The target was a TfoX domain protein.

Target sequence: MAVSPQFRPHVVDLLMPLGPIDTKRMFGGLSVRCAGRHFAVVIDDTLYLTSDEALRAELMARGGSVFTYAKRDRIVEAPRLVSVVEDLLEDPEALLPFARRSLEFATSGPGAVRPRSPRASA

Starting minibinder: SESEEERRDRELFAELQPVATEFIDFLREEAGPRISPEIEALIEKVKNATNAKELIEHFEALKDAVRASPVDSPVYDVYYARFDQLVANQ

Computed backbone of the complex, before any changes:
């Protein structure tokens, strides 16, 4: 598993408008942090944003895919991680609103003032 | 047979244990002082498991406890998914 030398700096540069961005080694690649808060991962030169259900749907509508481990015909999904397609990586104005929502989702744990909405489309 | 089942368990254990260990190391490094006594106890159960059946049971309990706690992060899903993928390969 590797992240190419150019991809990490590219991701950091793209996301810097959110705040102080750094990365940390993790299984499969790098975790991406803003002000010390993990909100995204880079695996095999693909950026995945942590996503609630609404953000996942929007990223997938733009061509993103849920992170999976696939081996032969066995697939395990991680639906809270959704990839950012190249078109978005090349368009910071389009990407940053998604990335900000991702950061908000990743940091809305215990102590957050905003509970999950019960009126999801189901 | 029981012998074939024991072999499958040993082989699966060998694949699962590194993933669980790497998750625990990552969790301790990220959450360290914020890890509750409940999660610490589950970490020890995972570390002390001696077969895949035990490891799976304890890792699932650890995962559930972490996901319900302030130390959870959606990035941990990378570890959870890899663990689940290995279990499903059996």
């Amino acid at each position: 598993m590797a992240v190419s030398p150019q991809f990490r700096p590219h991701v950091v540069d793209l996301l810097m408008p959110l705040g102080p961005i750094d990365t940390k080694r993790m299984f499969g690649g790098l975790s991406v942090r803003c002000a010390g808060r993990h909100f995204a991962v880079v695996i095999d030169d693909t950026l995945y944003l942590t996503s609630d259900e609404a953000l996942r749907a929007e990223l997938m509508a733009r061509g993103g895919s849920v992170f999976t481990y696939a081996k032969r015909d066995r697939i395990v999904e991680a639906p809270r991680l959704v990839s950012v397609v190249e078109d978005l990586l090349e368009d910071p104005e389009a990407l940053l609103p998604f990335a900000r929502r991702s950061l908000e989702f990743a940091t809305s744990g215990p102590g957050a003032v905003r509970p999950r909405s019960p009126r999801a489309s189901a | 047979s029981e012998s074939e089942e024991e072999r499958r368990d040993r082989e699966l254990f060998a694949e699962l244990q590194p993933v669980a260990t790497e998750f625990i190391d990552f969790l301790r490094e990220e959450a360290g002082p914020r890890i509750s006594p409940e999660i610490e106890a589950l970490i020890e159960k995972v570390k002390n498991a001696t077969n895949a059946k035990e490891l799976i049971e304890h890792f699932e309990a650890l995962k559930d406890a972490v996901r319900a706690s302030p130390v959870d992060s959606p990035v941990y899903d990378v570890y959870y998914a890899r663990f689940d993928q290995l279990v499903a390969n059996q």

All structures and binding changes described here were predicted by computer, and none was measured.

## Variant 1: E29N and E30L

With E29N and E30L in its first helix, the binder came out level with the starting design in the prediction. N29 gave up a salt bridge to target K24, and L30 still touched target H38 but could not hydrogen-bond to it. A new salt bridge between binder E60 and target K71 may have offset these losses. The starting design remained the reference.

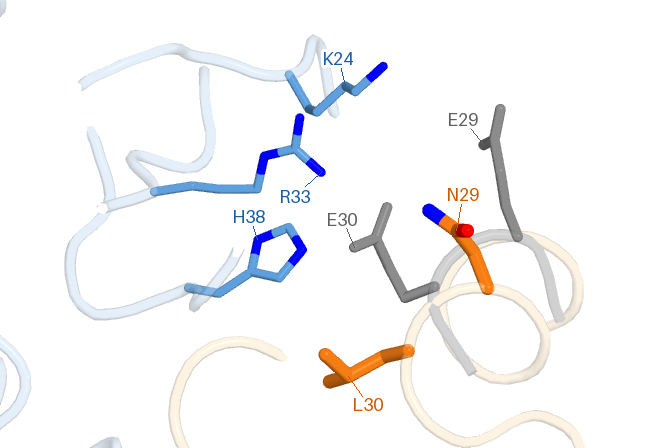
E29N and E30L near target K24, R33 and H38, with old side chains in gray, new ones in orange and target residues in blue. Dashes in these pictures mark polar contacts in a single prediction; the discussion ignores those that don't recur across predictions.

## Variant 2: V78M and Q90G

V78M in helix 4 and Q90G at the binder's C-terminus left the prediction essentially unchanged and were not kept. Methionine retained valine's contacts with target M26, V41 and I43 and also reached G28 and G29, to no evident benefit. Position 90 had no lasting target contact in either form.

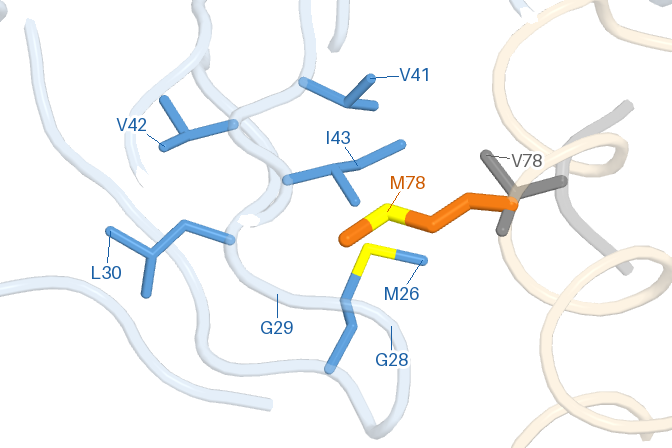
V78M among target M26, G28, G29, V41 and I43.

## Variant 3: V75I

V75I, in helix 4, came out ahead in the prediction and became the reference. Valine had rested against target H38 and V41, while isoleucine also reached M26, A40 and T50. The extra carbon probably filled this largely nonpolar patch better while keeping the side chain compact and branched.

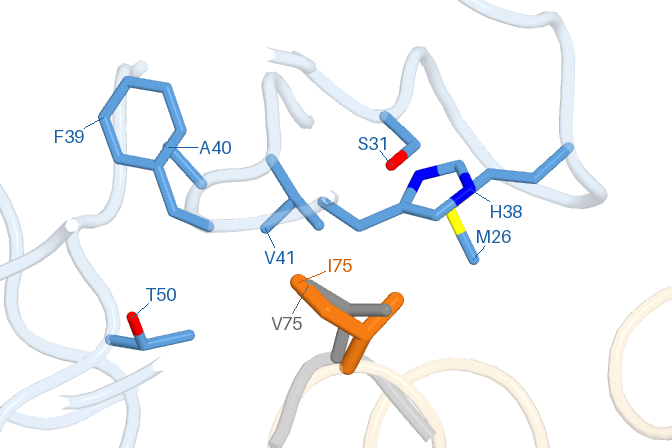
V75I with target M26, H38, A40, V41 and T50.

## Variant 4: Y79Q

The helix 4 edit Y79Q tied with the reference and was set aside. Tyrosine had lain against target M26 and F27, and glutamine kept only M26. The ring's contact with F27 therefore appeared dispensable.

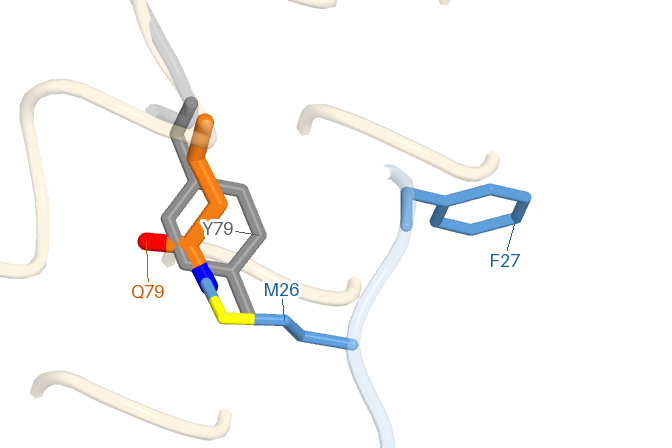
Y79Q beside target M26 and F27.

## Variant 5: V19W and V71M

Combining V19W in helix 1 with V71M in the loop before helix 4 put the variant behind in the prediction, and both were dropped. Tryptophan still met target F27, while M71 lost valine's faint touch on target G111. Binder E22 also lost its contact with target M26 and its hydrogen bond to the F27 backbone. The bulky indole may have disturbed that region, although the edits were not separated.

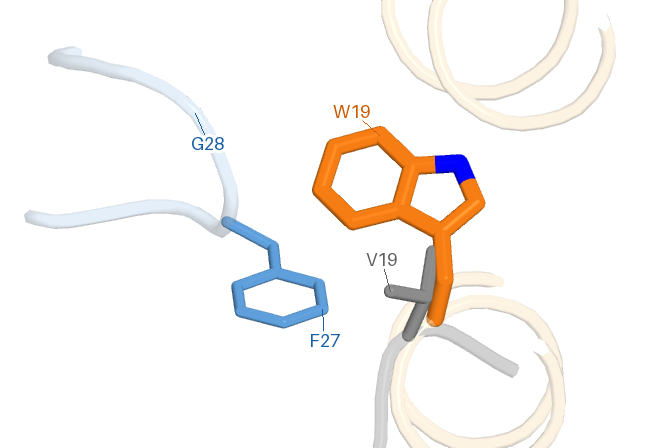
V19W near target F27 and G28.

## Variant 6: R34K

R34K, in the loop after helix 1, made no appreciable difference, so the reference stood. Arginine had only grazed target G111 and V113, whereas lysine kept the charge and settled against V113. Meanwhile, binder P70 lost a backbone hydrogen bond with target G111, and binder P74 lost contact with target F105.

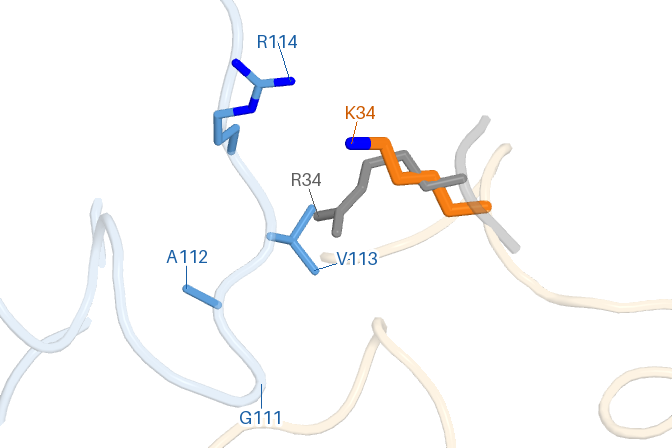
R34K alongside target G111, A112, V113 and R114.

## Variant 7: F26Y and A81G

F26Y in helix 1 and A81G in helix 4 together came out even with the reference and were not retained. The tyrosine added hydrogen bonds to target S31 and H38 and a contact with K24, but binder E30 lost its own hydrogen bond to H38. Glycine surrendered most of alanine's contact with target F67 and Y69. Gains and losses may have cancelled.

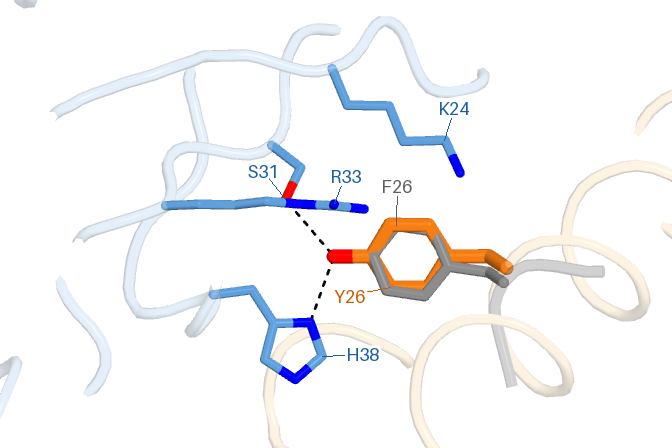
F26Y with target K24, S31 and H38.

## Variant 8: V19M and D72Q

The variant carrying V19M in helix 1 and D72Q in the loop before helix 4 fell behind in the prediction and was discarded. Methionine lost valine's contact with target F27. Neutral glutamine could not replace aspartate's salt bridge to target R80 and only brushed that residue. Either loss could have explained the result.

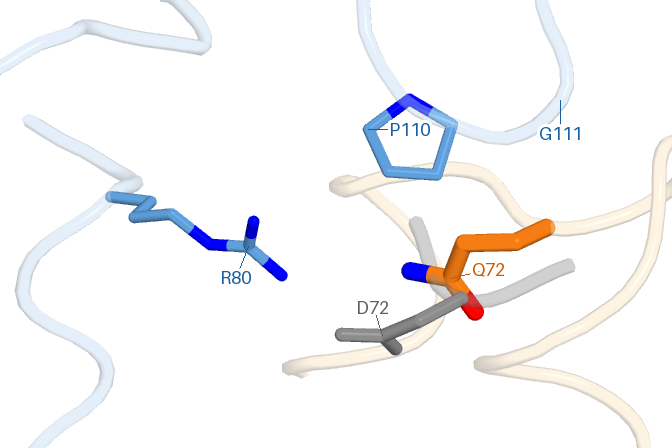
D72Q near target R80, P110 and G111.

## Variant 9: D77E

The prediction put D77E, in helix 4, ahead, and it joined V75I in the reference. Aspartate had formed a salt bridge with target R80. Glutamate instead hydrogen-bonded to target Y69 while staying against A78, so its longer reach seemed to suit the site. Nearby, binder P74 traded target F105 for L81, and binder V78 traded target I43 for G28.

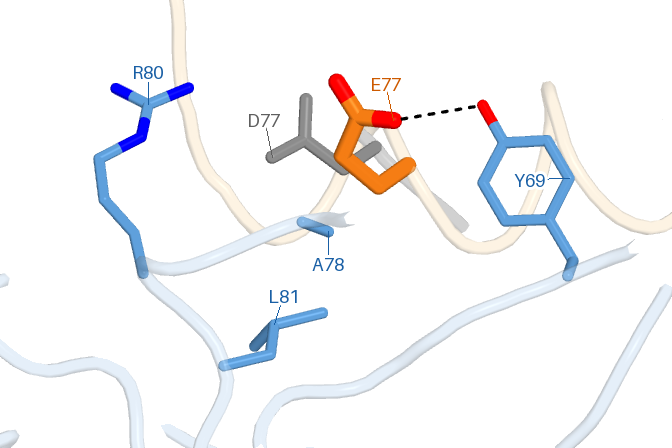
D77E among target Y69, A78, R80 and L81.

## Variant 10: A81L

A81L in helix 4 came out behind the reference and was rejected. Leucine touched the same target rings as alanine, F67 and Y69, but binder D84 lost contact with Y69. The larger side chain may have kept this part of the helix from lying close to the target.

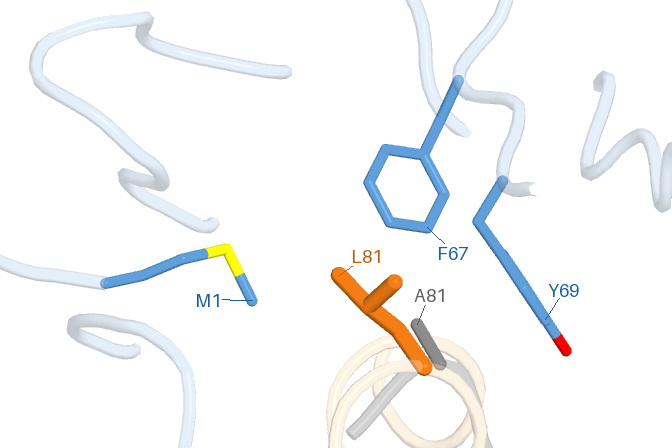
A81L beside target F67 and Y69.

## Variant 11: P74A

P74A, near the start of helix 4, finished level in the prediction and was not adopted. Alanine kept proline's contacts with target T50 and R80 but lost L81. In possible compensation, binder E77 gained a salt bridge to target R80, and binder V78 regained target I43.

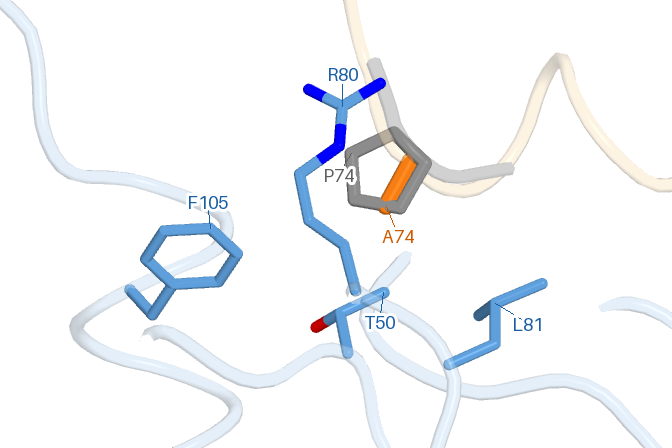
P74A with target T50, R80, L81 and F105.

## Variant 12: R34K and R82Y

Paired with R82Y in helix 4, the loop edit R34K came out ahead in the prediction, and both entered the reference. Lysine hydrogen-bonded to the backbone of target G111, which arginine had simply touched. Y82 kept the contact with target F27 and added G28, plausibly because a flat ring fits well against that loop. The earlier tie for R34K alone pointed toward the tyrosine or the combination, but R82Y was never tested by itself.

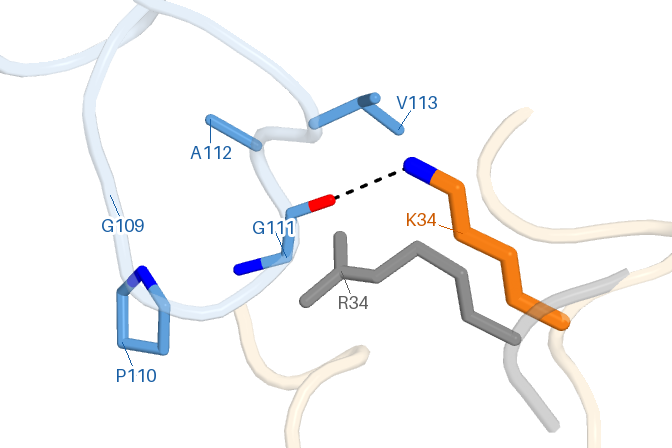
R34K near target P110, G111, A112 and V113.

## Variant 13: R67P and I75Y

R67P in helix 3 and I75Y in helix 4 left the variant behind the reference, and neither was kept. Proline removed a hydrogen bond to target Y69 and may have strained its helix. Tyrosine gained hydrogen bonds to target T50 and the backbone of H38 and F39, but lost isoleucine's nonpolar contacts with M26, A40 and V41. The new bonds did not rescue the pair, and either edit could have been responsible.

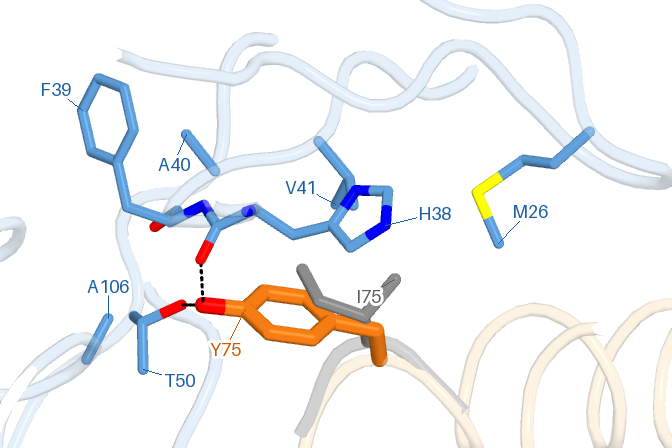
I75Y among target M26, H38, F39, A40, V41 and T50.

## Variant 14: V19R

On its own, V19R in helix 1 came out behind in the prediction, so valine stayed. Arginine still touched target F27, but binder P18 no longer did, and binder I75 lost target M26 and H38. A long, charged side chain beside the F27 ring may have shifted how the binder sat.

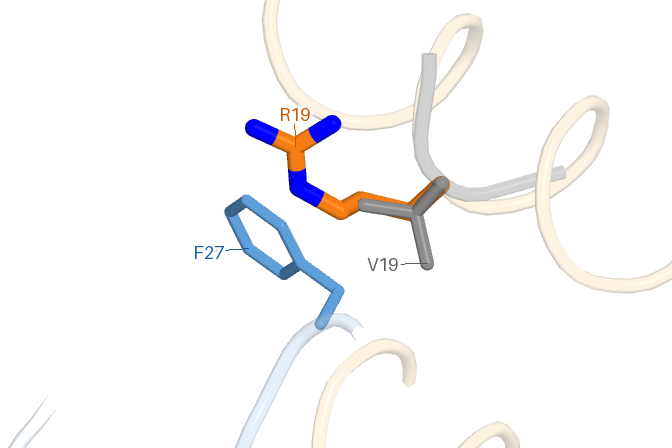
V19R next to target F27.

## Variant 15: P74M

The helix 4 edit P74M trailed the reference and was dropped. Methionine held proline's contacts with target T50, R80 and L81 and extended to F105, while the neighbouring binder I75 lost T50. The added bulk perhaps came at the expense of that neighbour's fit.

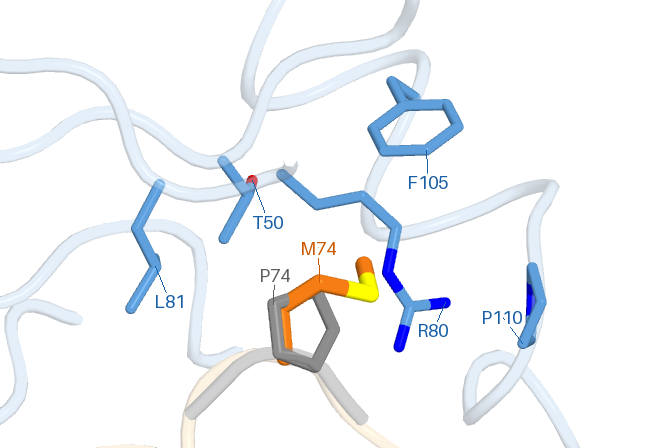
P74M with target T50, R80, L81 and F105.

## Variant 16: P18Y

The prediction placed P18Y, in helix 1, behind, and proline was retained. Both residues touched target F27, but with tyrosine, binder E22 lost its hydrogen bond to the F27 backbone. Binder V78 also lost target G28, and binder D84 lost a salt bridge to target K71. The large ring may have nudged the binder out of position.

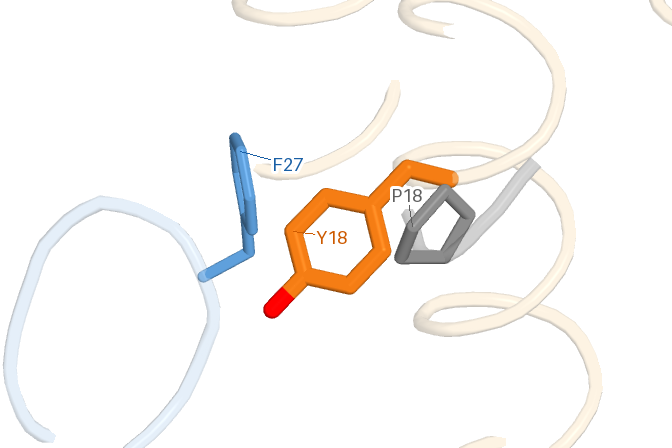
P18Y beside target F27.

## Variant 17: F26L

F26L in helix 1 came out on a par with the reference and was not carried forward. Leucine lay against target H38 as phenylalanine had, although binder D84 lost contact with target Y69. An aromatic ring did not seem necessary here.

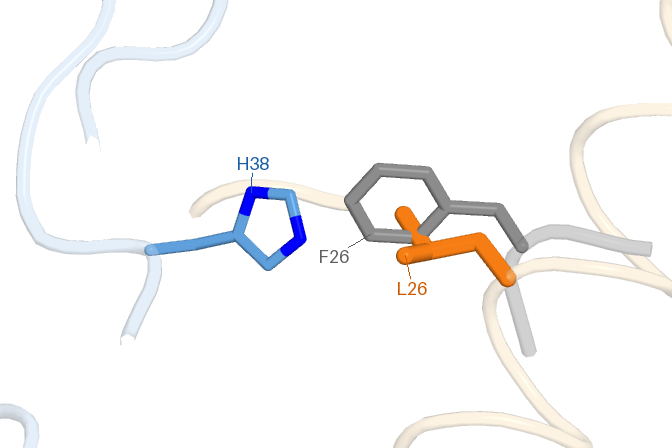
F26L next to target H38.

## Variant 18: P74V

With P74V in helix 4, the binder came out behind in the prediction, and the reference was unchanged. Valine met target T50, R80 and L81 just as proline had, so the contacts did not explain the result. Its branched shape may have been a poorer fit at the start of the helix.

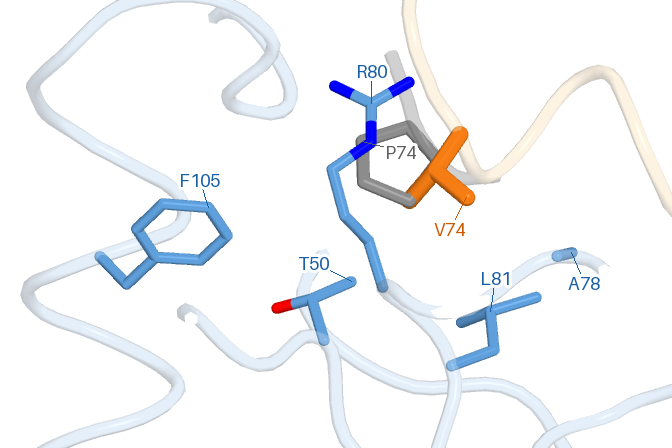
P74V among target T50, A78, R80, L81 and F105.

## Final design

The best design was variant 12, carrying R34K, V75I, D77E and R82Y. It came out far ahead of the starting design in the prediction, and its interface was modelled with confidence.

Final sequence: SESEEERRDRELFAELQPVATEFIDFLREEAGPKISPEIEALIEKVKNATNAKELIEHFEALKDAVRASPVDSPIYEVYYAYFDQLVANQ

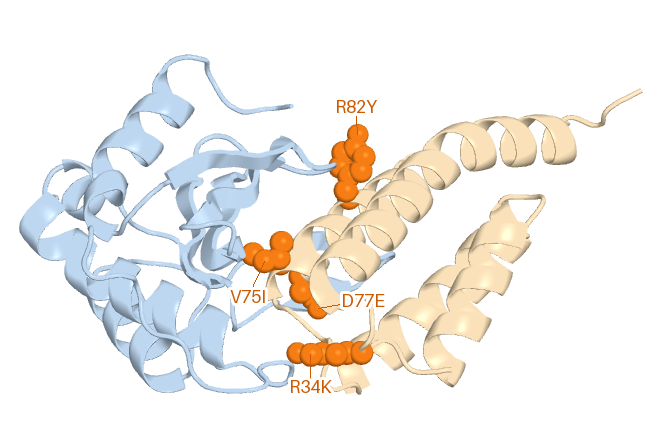
The whole final complex, with the target in pale blue, the binder in pale orange and the side chains that differ from the start as orange spheres.

## What the target wanted from a binder

The predictions favored an interface carried mainly by binder helix 4. At its centre, a branched nonpolar I75 covered target M26, H38, A40, V41 and T50, with binder V78 alongside. Glutamate was preferred to aspartate at binder position 77, where it reached target Y69. Binder Y82 against target F27 and G28 was favored jointly with binder K34 at the backbone of target G111.

Compact side chains suited the close approaches. On the binder, these were P18 and V19 beside target F27, proline or alanine at 74, and a small residue at 81 facing target F67 and Y69. The best design also had polar links from binder E22 to the target F27 backbone, binder R67 to target Y69, binder D72 to target R80 and binder D84 to target K71, though none of those positions was edited alone. Binder positions 26, 29, 30, 78 and 79 tolerated the replacements tried, without gain.

The predictions argued against tyrosine at binder position 18, arginine at 19, methionine or valine at 74, and leucine at 81. Other large residues at 19, loss of the charge at 72, proline at 67 and tyrosine at 75 were suspect too, but appeared only in paired edits. Extra contacts or hydrogen bonds did not reliably improve predicted binding, and the single edits that did improve it each lengthened a side chain by one carbon while preserving its chemistry.